The target was an ankyrin repeat domain-containing protein from Enterobacteriaceae.

Target sequence, possibly a single domain: MTPANDVLSKQISELAYKGQWEPLLNVLENYPSFINAASEKGYTPLHQAAWHGAKRPVIGKLLRMGADKTLATYNKLQTPLDIALEKNR

Starting nanobody, numbered sequentially along the chain: QVQLQESGGGLVQPGGSLRLSCAASGDVSDIGEIGWYRQSPGKQRELVATIRSDGSTFHVYSVKGRFTISRENAKNAWYLQMNSLKPEDTGVYYCHAEDYEGDESWGQGTQVTVSS

The predicted pose of the binder on its target:
């Protein structure tokens, strides 16, 4: 990953971590190949949408843009669905 | 970094009530979920209740209707209201915080003893 791509990936991860869906989706529309950009701990935008309980329009948009439902976080090995189930107990 | 401090434990008769408090300091904006866990002698620490930053709550079946987790608005404090206490509720109660990347913080625990 180039230095410029590192910065963009970190920006995307930070927006997702903070649950800032409108700015996040705007960046991803301009850089759609980053839809599955993962944080240092392996959290993608879809993982964070699951964690935050983002509303259906946000989750649907991420999925339509190619968010990968099968990716697992690096330490806990959780998919976005695993996180959603854990948080809805 | 988030630091948690519990208070409010004690000795109470069956049928009585207690209110546990958890105060958070540090990077409190990173807290996505607060939970109360308990550990009875000889048992594993078990979940009791959670509250997420969006206000949604969960209570395990054995405490539903008796315990209520809540958050103090405009403060970094959370509560577990425990009513209709039973001897089976005896244990050490821990406040737990999780950030949006699964990093966890634990309080030191507060003892709850329900005895006649």

All structures and effects on binding described here came from computation, not experiment.

The first mutant combined Gly32→Asn in the binder's CDR1 with Tyr100→Phe in CDR3. Gly32 had grazed the target's Trp51, while Tyr100 lay against the target's Tyr17, Trp51 and His52 and hydrogen-bonded through its backbone to Gln48. The mutant was predicted to bind much more weakly. No reliable pose emerged, so the added bulk at 32 could not be separated from the lost hydroxyl at 100.

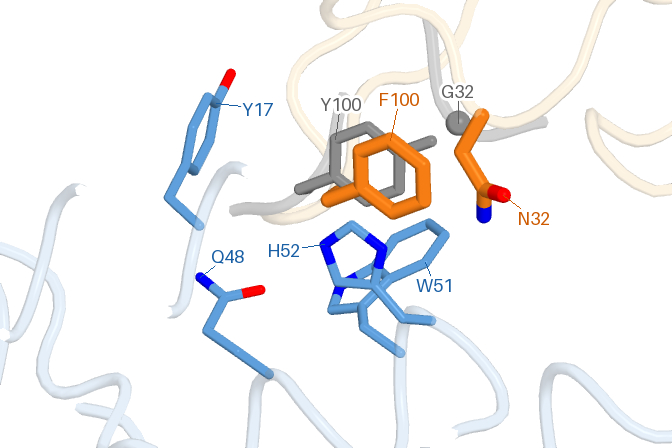
Gly32→Asn and Tyr100→Phe near target Tyr17, Gln48, Trp51 and His52, with old side chains gray, new ones orange and target residues blue. Throughout, dashed lines are the polar contacts of just the one model drawn; the text follows the consensus of the predictions, so the two can differ.

Tyr100→Phe was next paired with Glu101→Asp. Glu101, also in CDR3, had rested against the target's Tyr17, Lys41 and Tyr43, with hydrogen bonds to Ser39 and, through its backbone, Tyr43. Predicted binding was far weaker, and the placement uncertain. Aspartate keeps the charge but may have been too short to reach Ser39.

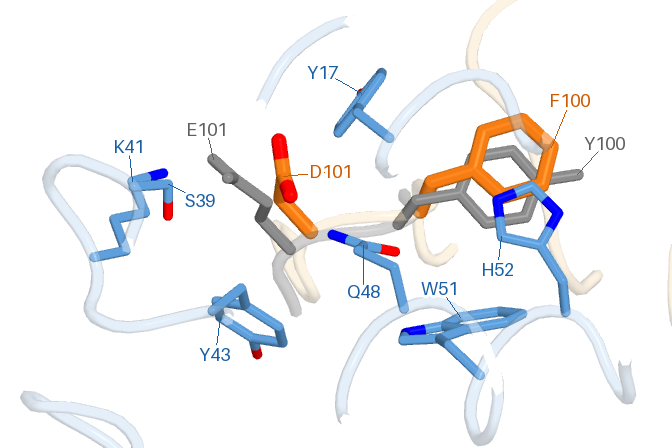
Tyr100→Phe and Glu101→Asp, overlaid on the earlier pose, with target Tyr17, Ser39, Tyr43 and Trp51.

Tyr100→Gln and Glu101→Arg altered the same two residues, which shared the target's Tyr17. This mutant was also predicted to bind much more weakly, with no dependable pose. It removed an aromatic ring and reversed a charge near the target's Lys41, and either could have hurt.

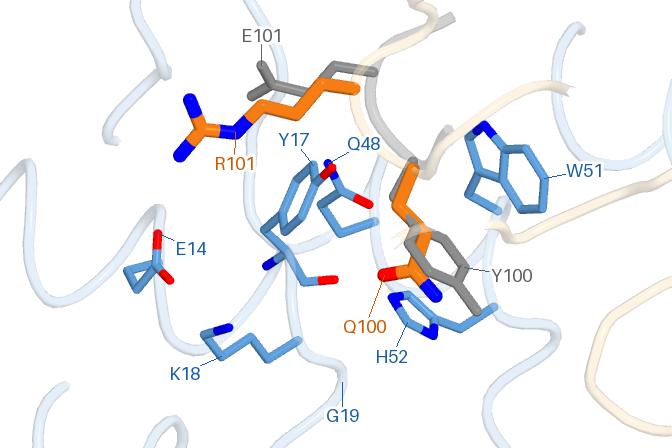
Tyr100→Gln and Glu101→Arg, overlaid on the earlier pose, with target Tyr17, Lys18, Trp51 and His52.

Phe58→Thr replaced a CDR2 ring that leaned on the target's Arg89, while Tyr100→Ile replaced the ring beside Trp51. Much weaker binding was predicted. Without a settled pose, the loss of two flat packing surfaces was only a possible explanation.

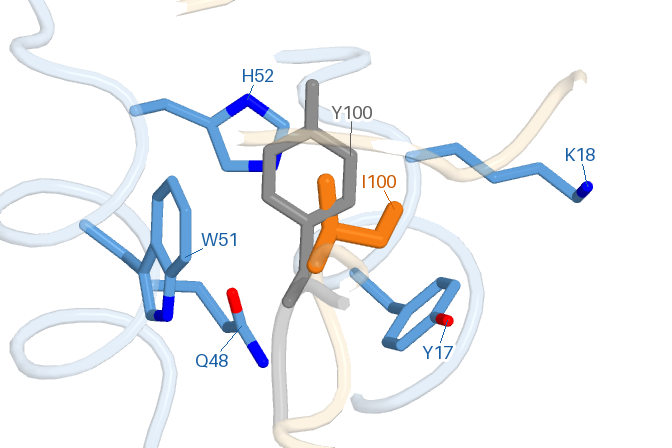
Tyr100→Ile, overlaid on the earlier pose, with target Tyr17, Trp51 and His52.

Gly32→Asn, at the edge of the target's Trp51, was then combined with Phe58→Leu, next to its Arg89. The pair was predicted to bind far more weakly and could not be placed reliably. Losing the pose therefore did not require a change in CDR3.

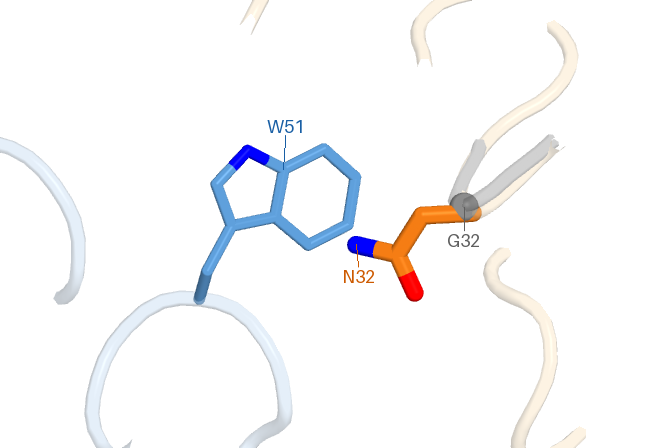
Gly32→Asn, overlaid on the earlier pose, with target Trp51.

Asp30→Ile and Gly32→Asp both fell in CDR1, where the old residues touched the target's Tyr17 and Trp51, respectively. The mutant was predicted to bind more weakly. Ile30 still met Tyr17, and Asp32 gained a hydrogen bond to Trp51 and a salt bridge to Arg89. However, the binder's Glu33 lost its salt bridges to the target's Lys87 and Arg89, and framework Leu47 lost contact with Arg89. The new contacts may have come at the expense of better ones.

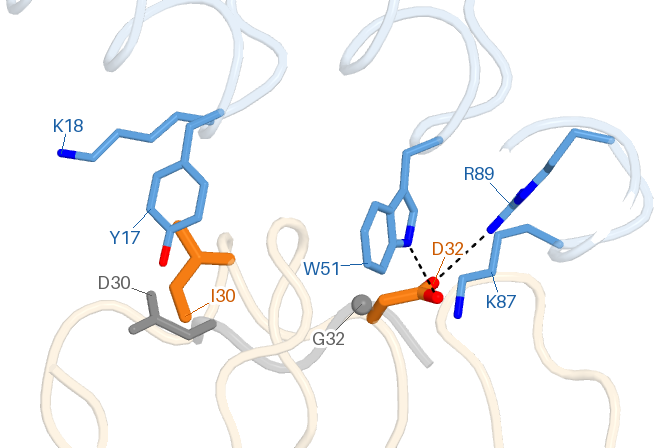
Asp30→Ile and Gly32→Asp with target Tyr17, Trp51, Lys87 and Arg89.

Tyr100→Glu and Glu101→Val returned to the CDR3 residues spanning the target's aromatic patch and Ser39. Binding was predicted to be much weaker, with no trustworthy pose. A charge among those rings might be costly, and valine has no side-chain group to hydrogen-bond with Ser39.

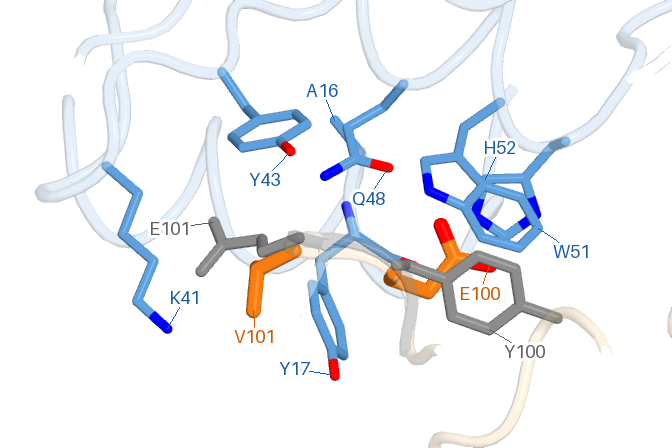
Tyr100→Glu and Glu101→Val, overlaid on the earlier pose, with target Tyr17, Tyr43, Trp51 and His52.

Asp103→Tyr, made alone, replaced a CDR3 residue that formed a salt bridge with the target's Lys41. This mutant was predicted to bind more weakly. The tyrosine only brushed the lysine, suggesting that a neutral ring could not make up for the charge pairing.

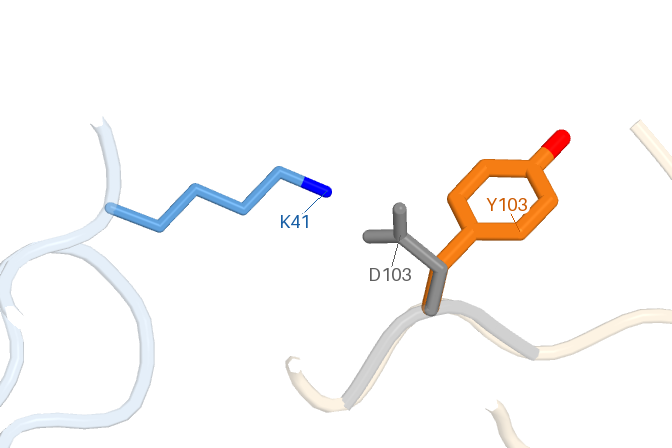
Asp103→Tyr with target Lys41.

Tyr100→Ile, at the target's aromatic patch, came next with Gly102→Asn. The backbone of Gly102 had hydrogen-bonded to the target's Lys76. The prediction was for far weaker binding. No credible pose remained to explain it, and because Ile100 had already appeared in a much weaker mutant, Asn102 could not be blamed alone.

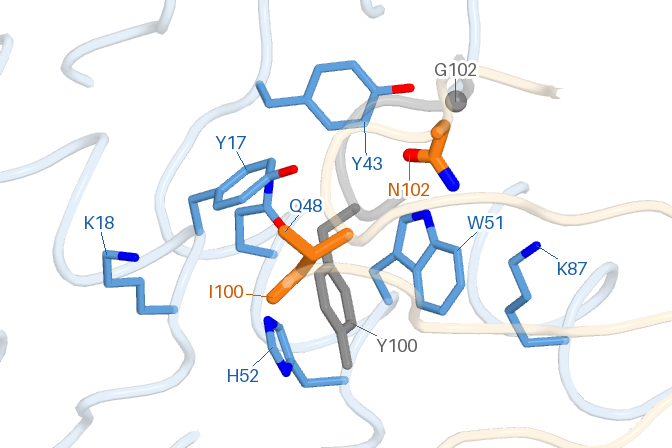
Tyr100→Ile and Gly102→Asn, overlaid on the earlier pose, with target Tyr17, Tyr43, Trp51 and His52.

Arg52→His changed a CDR2 residue lying against the target's Lys87, and Tyr100→Gly removed the side chain from the aromatic patch. The mutant was predicted to bind more tightly and became the current lead. The binder's new His52 nestled against the target's Trp51 and His52, hydrogen-bonding to the latter. Gly100 kept only the backbone bond to Gln48, while the binder's Glu98 and Asp99 gained hydrogen bonds to the target's Trp51 and Tyr17, respectively. Binder Leu47 and Phe58 lost contact with Arg89. Replacing a positive charge beside a lysine with a ring facing aromatic residues plausibly helped, though neither change was tested alone.

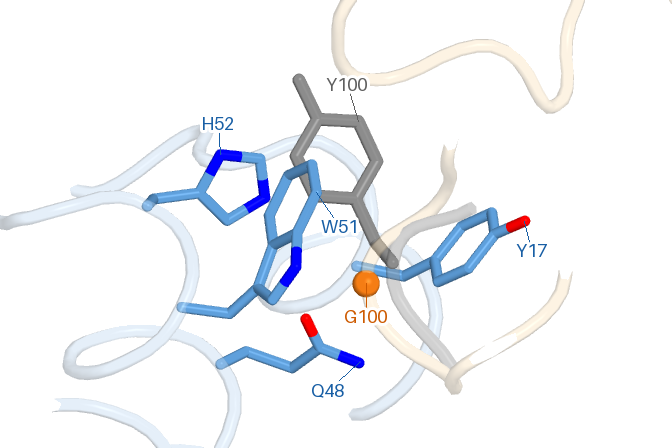
Tyr100→Gly with target Tyr17, Gln48, Trp51 and His52.

On this lead, Phe58→Tyr altered a residue now without steady target contact, and Gly100→Tyr restored the ring where only the backbone had met Gln48. Tighter binding was predicted, making this the current lead. Tyr100 again lay against the target's Tyr17, Trp51 and His52, and the binder's His52 shifted its hydrogen bond to the Trp51 backbone. Tyr58 made no lasting contact, so the recovered aromatic packing was the likelier, though unproven, source of the gain.

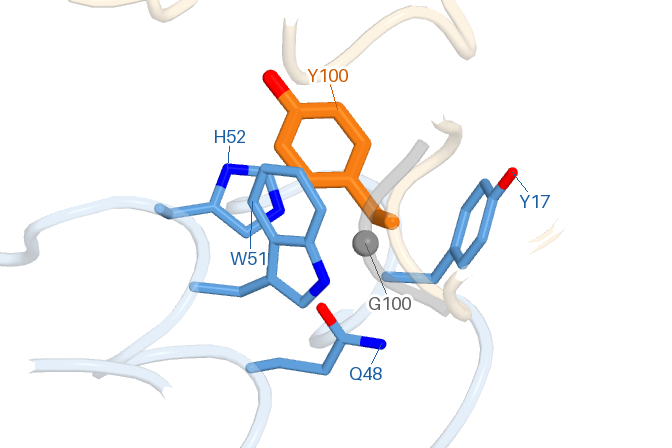
Gly100→Tyr with target Tyr17, Gln48, Trp51 and His52.

Gly32→Ser and Tyr58→Glu followed, the glycine having skimmed the target's Trp51 and the tyrosine having no steady partner. This mutant was predicted to bind much more weakly than the current lead. Ser32 touched and hydrogen-bonded to Trp51, but the binder's Glu33 and His52 both lost their hold on that residue. Even a small side chain at 32 may have crowded them out, although Glu58, which found no steady partner either, could have contributed.

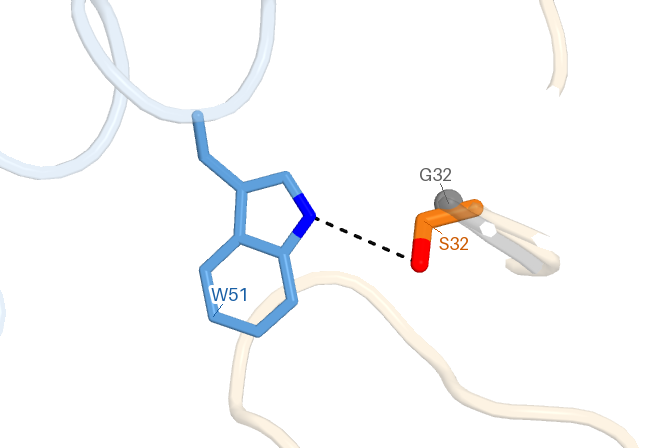
Gly32→Ser with target Trp51.

Gly102→Glu was a single change at a position that, in the current lead, lightly touched the target's Tyr43, Trp51 and Lys76. It was predicted to bind more tightly and was carried forward. Glu102 lay along the target's Lys41, Asn75 and Lys76 and hydrogen-bonded to Tyr43 and Asn75. The binder's Asp30 also gained a salt bridge to the target's Lys18. The long acidic side chain probably filled unused space, in a polar site whose lysines suited its charge.

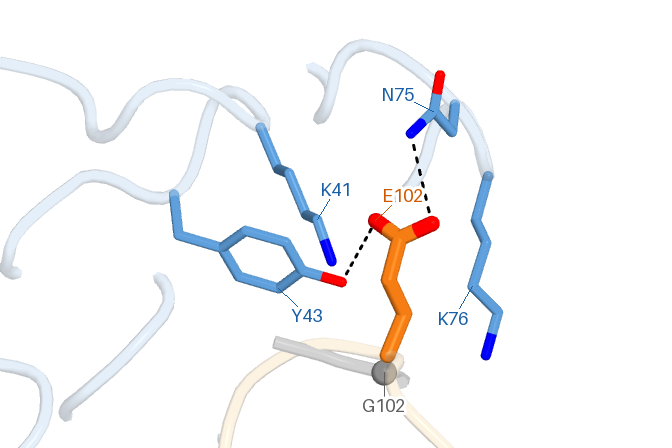
Gly102→Glu with target Lys41, Tyr43, Asn75 and Lys76.

Tyr58→Phe and Tyr100→Ser were made on that lead, where Tyr58 grazed the target's Asn88 and Tyr100 covered the aromatic patch. Predicted binding was weaker. Phe58 had no steady contact. Ser100 hydrogen-bonded to the target's Gln48 and Tyr17 backbone and still touched its Trp51 and His52, but no longer packed against Tyr17. The binder's His52 also lost contact with Trp51 and Lys87. The new polar bonds apparently did not repay the lost packing.

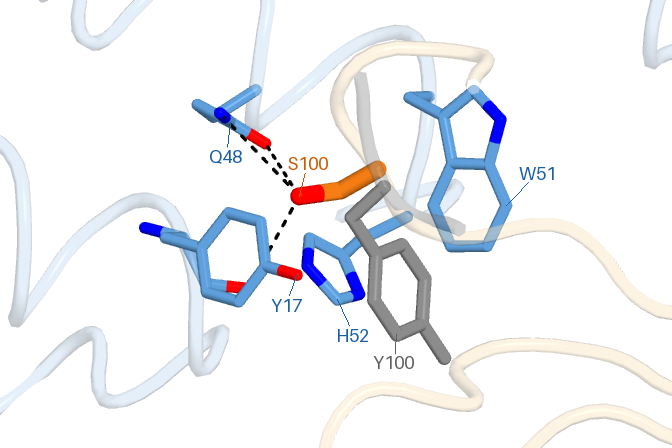
Tyr100→Ser with target Tyr17, Gln48, Trp51 and His52.

Gly32→Glu, beside the target's Trp51, was paired with Ser56→Arg in CDR2, where the serine had hydrogen-bonded to the target's Arg89. The mutant was predicted to bind far more weakly, and its pose was unreliable. Crowding at 32 and repulsion between the two arginines were both plausible causes.

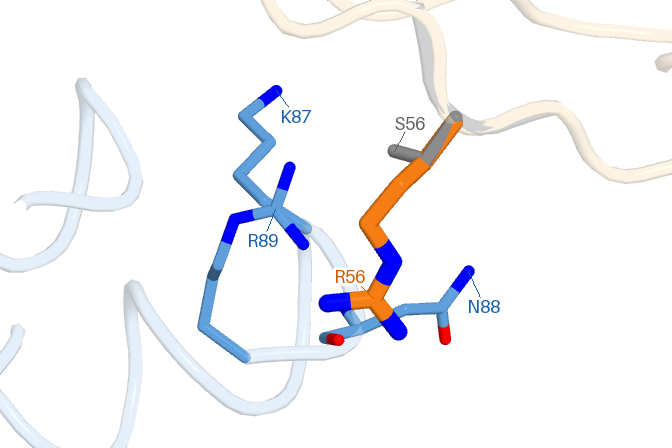
Ser56→Arg, overlaid on the earlier pose, with target Lys87, Asn88 and Arg89.

Asp103→Tyr was tried again, now on the current lead, which retained the salt bridge to the target's Lys41. This time much weaker binding was predicted, with no reliable pose. The result again pointed to the value of that charge pair, though the contacts did not explain the larger penalty.

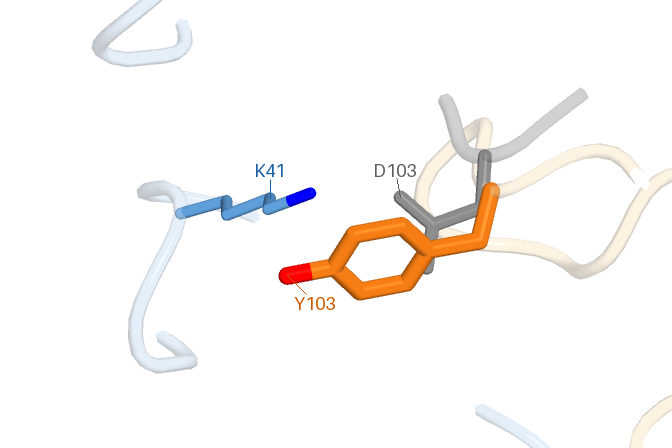
Asp103→Tyr beside target Lys41.

The best design carried Arg52→His, Phe58→Tyr and Gly102→Glu. It had a confidently modelled interface and was predicted to bind much more tightly than the starting nanobody.

Final sequence: QVQLQESGGGLVQPGGSLRLSCAASGDVSDIGEIGWYRQSPGKQRELVATIHSDGSTYHVYSVKGRFTISRENAKNAWYLQMNSLKPEDTGVYYCHAEDYEEDESWGQGTQVTVSS

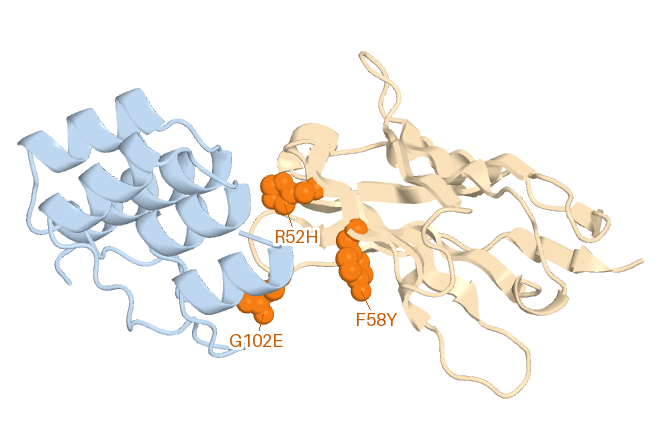
The final complex, with the target pale blue, the binder pale orange and side chains that differ from the start as orange spheres.

The predictions favored a binder that covers the target's aromatic patch of Tyr17, Trp51 and His52 with rings: tyrosine at binder position 100 and histidine at 52. Tyr100 looked helpful but not indispensable, since glycine was tolerated there alongside the binder's His52. Around this patch, they favored acidic side chains facing the target's lysines, with Asp30 at Lys18, Glu33 at Lys87, Glu98 at Lys76 and Lys87, and Asp103 at Lys41. Glu102 added packing and hydrogen bonds around the target's Tyr43 and Asn75, while Glu101 reached Ser39 and Ser56 reached Arg89. Tyr58 had no clear interface role.

The clearest evidence came from the single changes, which favored glutamate over glycine at 102 and aspartate over tyrosine at 103. More tentatively, because these changes always came in pairs, the predictions argued against adding a side chain at 32, replacing Glu101 or putting arginine at 56. New contacts were also a poor trade when they coincided with losing existing ones to the target's Trp51 or Lys87.